The target is heat shock protein 15 from Pseudomonadota.

Target sequence: MEERIRLDKWLWAARFFKTRQLAVEAIQGGKVHYKGQRVKPSRTVDIGAEVRITQGEVERVVIVKGLSKQRRPASEARLLYQETEESVRRREEMAEMRRMEAPRPGMRPTKRERRKIVRFKGKNMV

Starting nanobody, numbered sequentially along the chain: QVQLVESGGGLVQAGDSLRLSCAASGRTSDILMMAWFRQAPGKEREFVAAISSSGSTTYYADSVRGRFTISKDNAKNTVNLRMNSLKSEDTAIYYCAASDISVGRAELISLLDFYWGQGTQVTVSS

Predicted complex (target, then binder):
């Protein structure tokens, strides 16, 4: 009972979406994968599960670290998950690539500049 | 909104066993984790043990692992701490705690916001 938290509610409690309805829509639209698969919004969340969340052009892969039935302040919501190091690195690489490819007046973007993108290890909070 | 009442504290000899109980009442339906903490004179309150609301997952501080057992009575909203092989270092006020967040790692438990009981004294004489 108390450990049965729906995926849509968990995403809202962890502050990935501002409302449960937005979380439901994201799941149904294929923007959320649970343990590598599409699932119903009602899927019960397990601690240790991998969740992939796409919001616009940004993708996050997180491991469930906690559960809550309530939407809590951001500091407590951060206890509910841990983004994987690979996910952080991938997001940073994609953001750098998008910045290097964006056209600007007077600029001539080069493909060579993208080859300088450097992988960085994200720091987990200690 | 949640009331926690500890019982079972007392004076015992080193090597003895003792059982603490915590009864939860009030708005307990949102509680996802219950825990025991302790505070020795002049020290900070420290984590001892925790259990998920379903009873399926338990956590222990290193200092008590193998000696203390946390368990939950599903029917009574009661959490117990069986303390075996007590040492003088276990002397403290023991507090029952409850949270509406459940986390999967012991080191995160101390970061949670808890409802607290009044505490029960455990004194271990050598």
């Amino acid at each position: 009972m108390e450990e049965r938290i729906r995926l849509d509610k968990w995403l809202w409690a962890a502050r990935f979406f501002k409302t449960r309805q937005l979380a439901v829509e994201a799941i149904q639209g294929g923007k959320v994968h649970y343990k590598g698969q599409r699932v119903k919004p009602s899927r019960t969340v397990d601690i240790g599960a991998e969740v992939r969340i796409t919001q616009g052009e940004v993708e996050r892969v997180v491991i469930v670290k906690g559960l809550s039935k309530q939407r809590r302040p951001a500091s407590e919501a951060r206890l509910l998950y841990q983004e994987t190091e690979e996910s952080v690195r991938r997001r940073e690489e994609m953001a750098e690539m998008r910045r290097m490819e964006a056209p600007r007046p007077g600029m001539r973007p080069t493909k060579r500049e993208r080859r300088k993108i450097v992988r960085f290890k994200g720091k987990n909070m200690v | 909104q949640v009331q926690l009442v500890e019982s079972g504290g007392g004076l015992v000899q080193a090597g003895d066993s003792l059982r603490l109980s915590c009864a939860a009442s009030g708005r307990t339906s949102d509680i996802l984790m219950m825990a025991w903490f302790r505070q020795a004179p002049g020290k900070e309150r420290e984590f001892v043990a925790a259990i998920s609301s379903s009873g399926s997952t338990t956590y222990y501080a290193d200092s008590v692992r193998g000696r203390f057992t946390i368990s939950k009575d599903n029917a009574k909203n009661t959490v117990n701490l069986r303390m075996n092989s007590l040492k003088s270092e276990d002397t403290a006020i023991y507090y029952c705690a409850a949270s509406d967040i459940s986390v999967g790692r012991a080191e995160l438990i101390s970061l949670l916001d808890f409802y607290w009981g009044q505490g029960t004294q455990v004194t271990v004489s050598s």

All structures and outcomes here are predictions, and none has been checked by experiment.

## Step 1: I101H

The edit I101H, in the binder's CDR3, is strongly disfavored by the calculation. Isoleucine lies against target R72 and E76, whereas the histidine variant has no reliable bound pose. The site may need a nonpolar side chain to cover the hydrocarbon stems of these two charged residues. The starting sequence remains the working design.

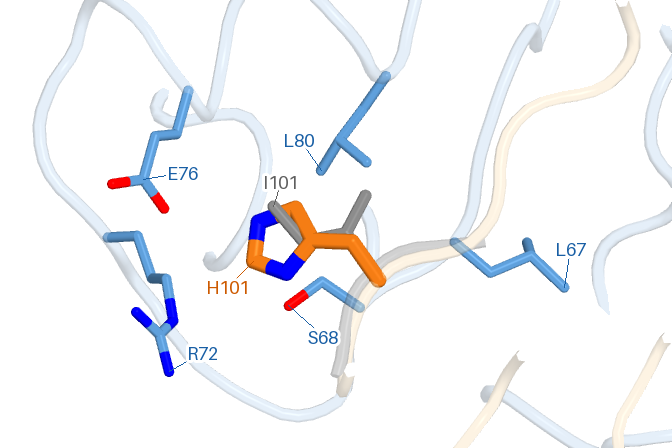
Binder edit I101H, with the old side chain in gray, the new one in orange, and target residues including R72, E76 and L80 in blue. Only one of the repeated predictions is pictured each time, with dashes for its possible hydrogen bonds; the text follows the consensus of the predictions, so the two can differ.

## Step 2: I101Q

At the same position, I101Q has a large negative predicted effect. The isoleucine that meets target R72 and E76 is gone, and again the binder cannot be placed with confidence. Glutamine is more flexible than histidine, so polarity is a plausible problem common to both.

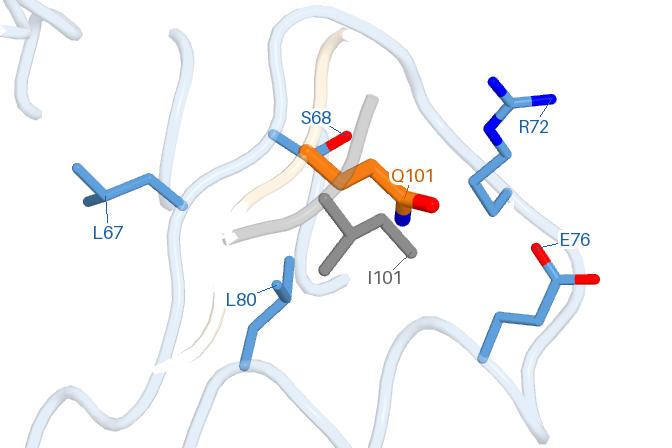
Binder edit I101Q, shown with target R72, E76 and L80.

## Step 3: L111F

The calculation is indifferent to L111F in CDR3, and the edit is not kept. Leucine and phenylalanine both rest on L79 in a target helix. The ring finds no additional partner, which suggests that leucine already covers this hydrophobic spot adequately.

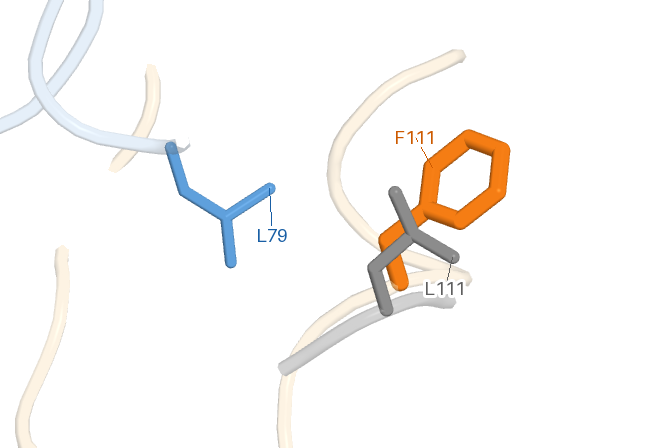
Binder edit L111F beside target L79.

## Step 4: I101L

With I101L, the predicted effect is neutral, so isoleucine stays. Leucine keeps the contact with target R72 and trades E76 for L80. Set against histidine and glutamine, this suggests that an aliphatic side chain of this size matters more than where it branches.

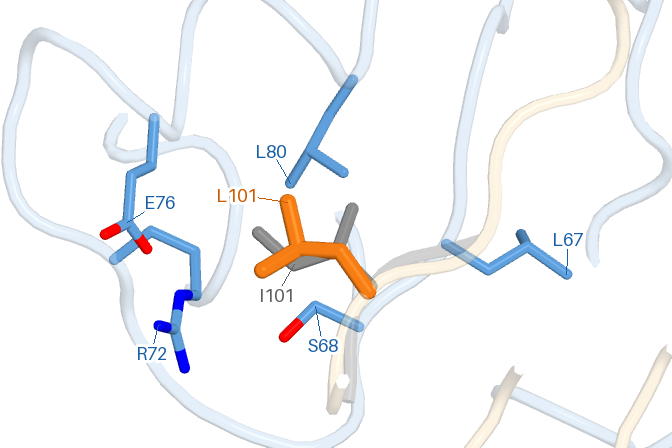
Target R72, E76 and L80 around binder edit I101L.

## Step 5: L32I

In CDR1, L32I is heavily disfavored by the calculation and is dropped. Leucine sits against the target loop at L67, S68 and K69, but with isoleucine the modelled binding mode becomes uncertain. The two residues are isomers, so shape is the likely cause: isoleucine branches next to the backbone and may fit this loop less easily.

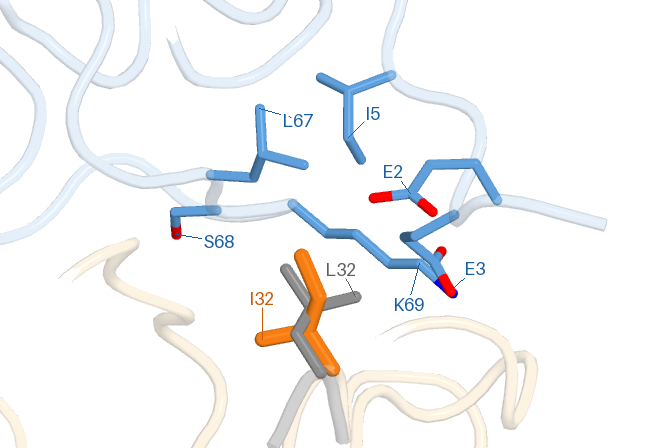
Binder edit L32I with target residues including L67, S68 and K69.

## Step 6: G104N

The predicted effect of G104N, in CDR3, is negative. Glycine forms a main-chain hydrogen bond with the backbone of target K65, and the asparagine variant yields no dependable pose. That pairing may require a backbone conformation or a close approach that is easiest without a side chain. Glycine is retained.

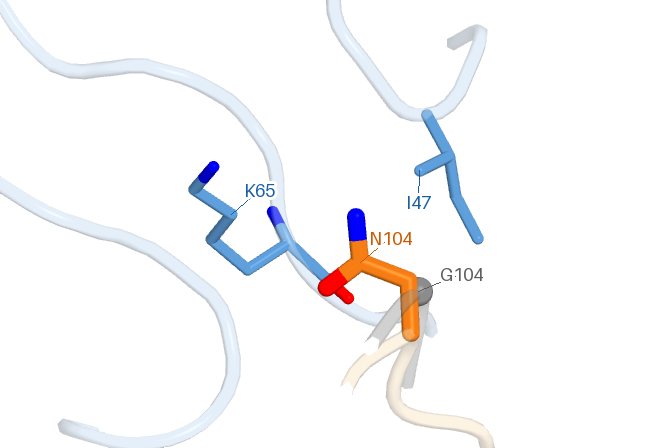
Binder edit G104N near target I47 and K65.

## Step 7: D100E

The CDR3 edit D100E is strongly favored by the calculation and enters the working design. Aspartate and glutamate both form a salt bridge with target R72, so the contacts alone do not explain the gain. Glutamate's extra methylene may let the carboxylate reach the arginine with better geometry or less strain on the loop.

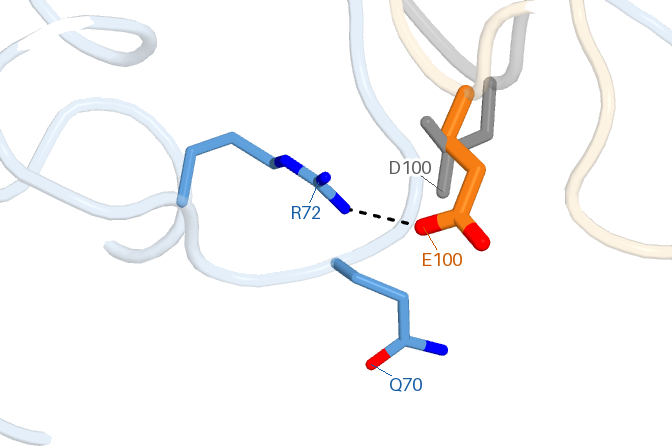
Binder edit D100E with target Q70 and R72.

## Step 8: G104F

Made on the design that now carries E100, G104F is disfavored by the calculation and is left out. Phenylalanine makes contact with target I47, V64 and K65, but the backbone hydrogen bond to K65 disappears. The added packing apparently does not repay that loss. With both a polar and an aromatic replacement faring worse, the position seems to suit glycine.

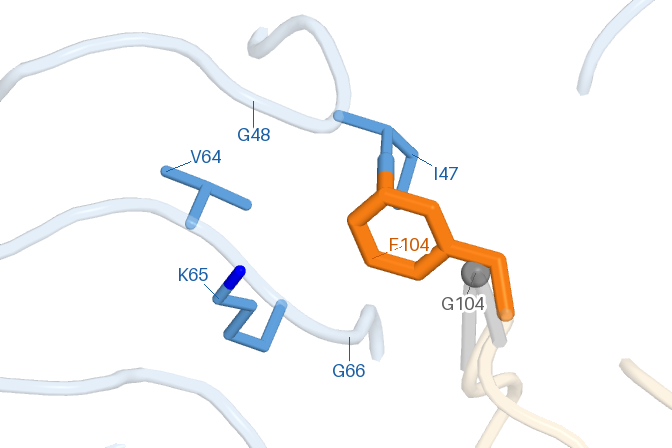
Binder edit G104F among target residues including I47, V64 and K65.

## Step 9: I101F

For I101F, the predicted effect is strongly negative, and the edit is discarded. In the working design, isoleucine nestles against target R72, E76 and L80, while phenylalanine leaves the complex without a well-defined pose. Hydrophobicity alone therefore seems insufficient here. The ring is probably too bulky for a site that accepts isoleucine or leucine.

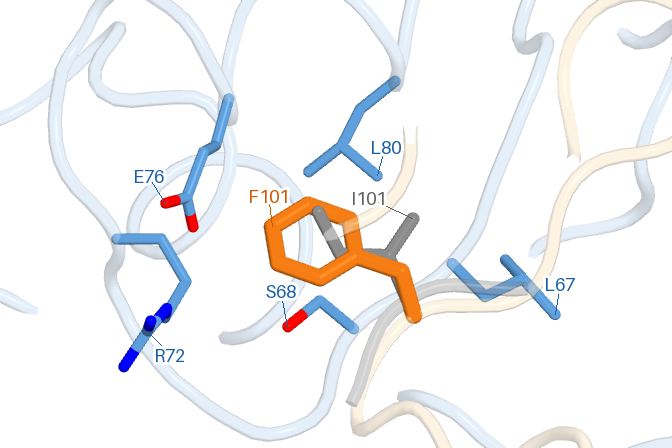
Binder edit I101F alongside target R72, E76 and L80.

## Step 10: S52N

In CDR2, S52N is neither favored nor disfavored by the calculation, and serine stays. Serine has no consistent target partner at this stage, and asparagine only grazes target E3. Such a marginal contact presumably adds little.

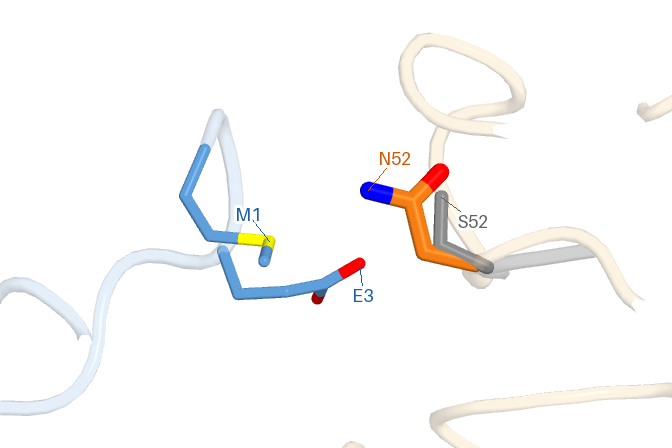
Binder edit S52N with target M1 and E3.

## Step 11: L112F

A large negative predicted effect follows from L112F in CDR3, so leucine is kept. Leucine just brushes target L79, and phenylalanine makes fuller contact with it, which does not account for the result. One possibility is that the larger ring disturbs the conformation of CDR3 itself.

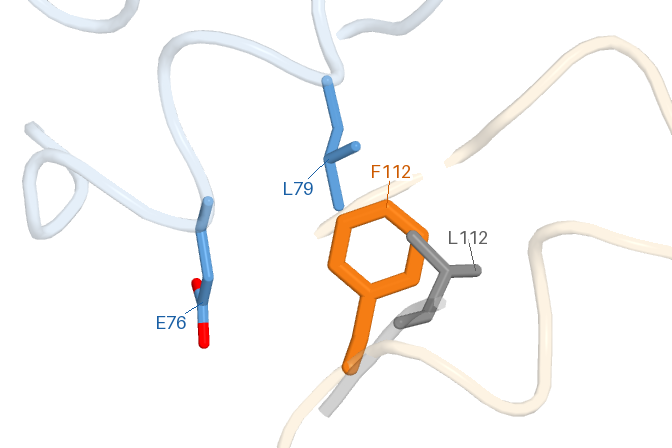
Target E76 and L79 next to binder edit L112F.

## Step 12: L32I

Tried again, now with E100 present, L32I is disfavored by the calculation and is not adopted. Where leucine contacts target L67, S68 and K69, isoleucine contacts E3, I5 and L67. Binder E100 also gains a backbone hydrogen bond to target S68. The new contacts apparently do not make up for leaving S68 and K69, in line with the shape preference inferred in step 5.

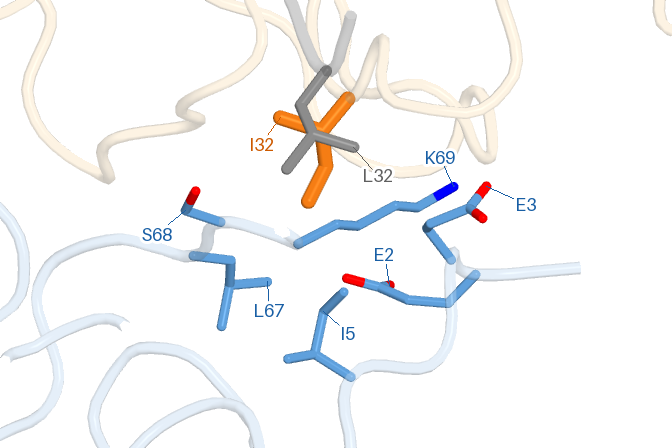
Binder edit L32I with target E3, I5, L67, S68 and K69.

## Step 13: S52D

The edit S52D leaves the prediction essentially unchanged and is not carried forward. Neither serine nor aspartate holds a stable contact with the target in these structures, which may be why the added negative charge makes so little difference.

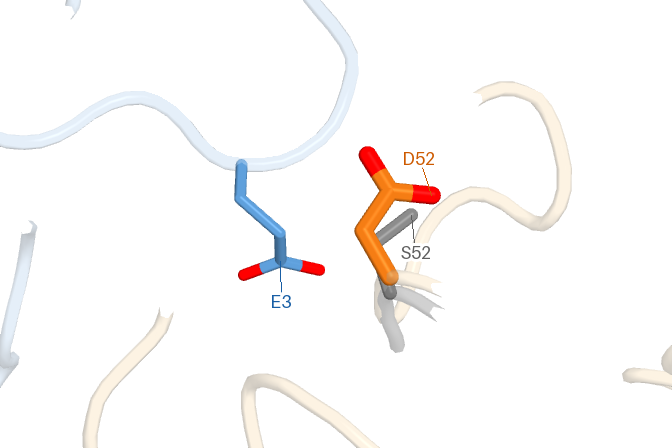
Binder edit S52D, shown with target E3.

## Step 14: D113K

The charge reversal D113K, in CDR3, has a positive predicted effect and joins the working design. Aspartate places a negative charge close to target E76, whereas lysine lies against that glutamate. No salt bridge is modelled, so the gain plausibly comes from relieving repulsion and adding some packing.

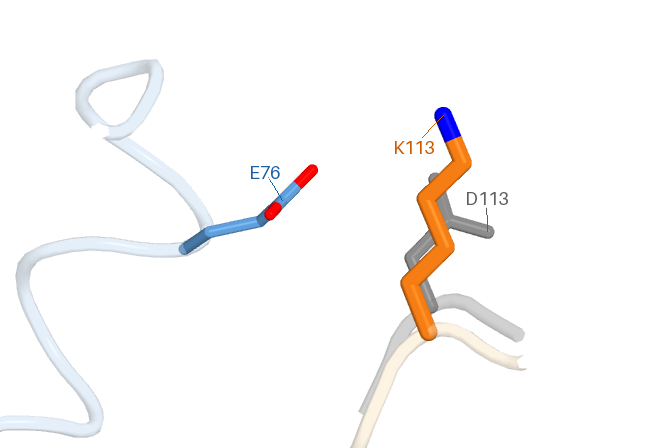
Binder edit D113K beside target E76.

## Step 15: S102F

Also in CDR3, S102F is favored by the calculation and is kept alongside E100 and K113. The main-chain hydrogen bond with target L67 survives, and the ring adds contacts with target E2, I47 and L67. It probably covers a largely nonpolar patch that serine is too small to reach.

Elsewhere, binder S54 exchanges packing against target E2 for a hydrogen bond to it, binder S56 bonds to the backbone of target M1, and binder E100 gains packing against target R72. These shifts may contribute too.

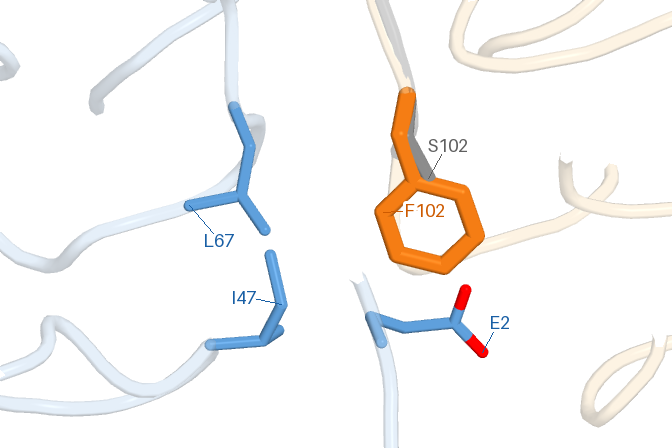
Binder edit S102F with target E2, I47 and L67.

## Step 16: V103E

The predicted effect of V103E in CDR3 is neutral, and valine remains. Both side chains only skim target K65, G66 and L79. Binder R105 gains contact with target K65 and a hydrogen bond to the backbone of L79, while binder E100 loses its packing against target R72. These changes may roughly cancel.

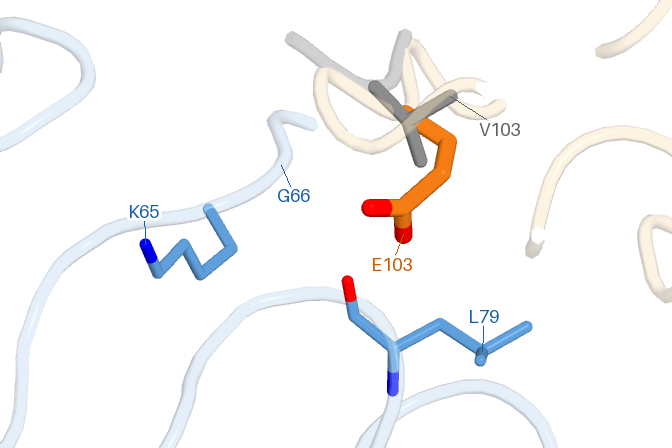
Binder edit V103E near target K65, G66 and L79.

## The resulting design

The best design carries D100E, S102F and D113K. It is strongly favored over the start by the calculation, and its interface is predicted with confidence.

Final sequence: QVQLVESGGGLVQAGDSLRLSCAASGRTSDILMMAWFRQAPGKEREFVAAISSSGSTTYYADSVRGRFTISKDNAKNTVNLRMNSLKSEDTAIYYCAASEIFVGRAELISLLKFYWGQGTQVTVSS

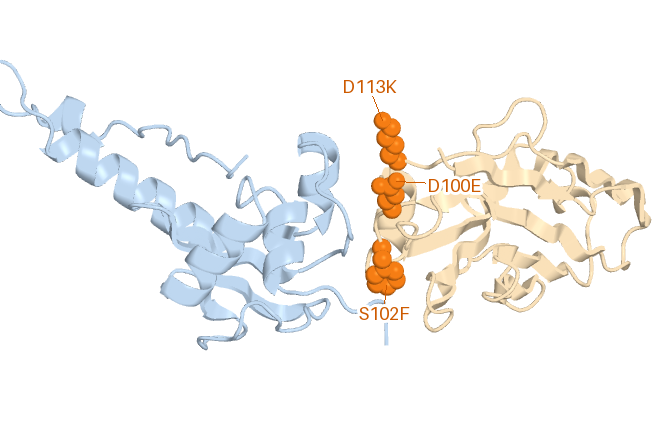
The whole final complex, with the target in pale blue, the binder in pale orange, and the side chains changed by D100E, S102F and D113K as orange spheres.

## What this target wants from a binder

The predictions favor a CDR3 that pairs with the target backbone at K65 and L67 while its side chains cover the surrounding surface. Binder positions 102 and 104 supply those hydrogen bonds. Phenylalanine at 102 adds packing and keeps its bond, whereas 104 does best as glycine. Position 101 calls for isoleucine or leucine against the target patch of R72, E76 and L80, and position 111 accepts leucine or phenylalanine on target L79.

The favored charges complement the target's: glutamate in preference to the shorter aspartate at binder position 100, facing target R72, and lysine in preference to aspartate at 113, facing target E76.

In CDR1, leucine is preferred at 32, against target L67 to K69. Binder S29 and D30 form hydrogen bonds to target K69 and Q70, respectively, though no edit tests them. In the final model, CDR2 residues S52, S54, S56 and T57 all hydrogen-bond to target E2. Only 52 is varied, and its tolerance is seen before that bond appears.

The predictions argue against polar or aromatic residues at binder position 101, isoleucine at 32, asparagine or phenylalanine at 104, and phenylalanine at 112. Extra packing alone is a poor guide, especially when it costs a backbone hydrogen bond.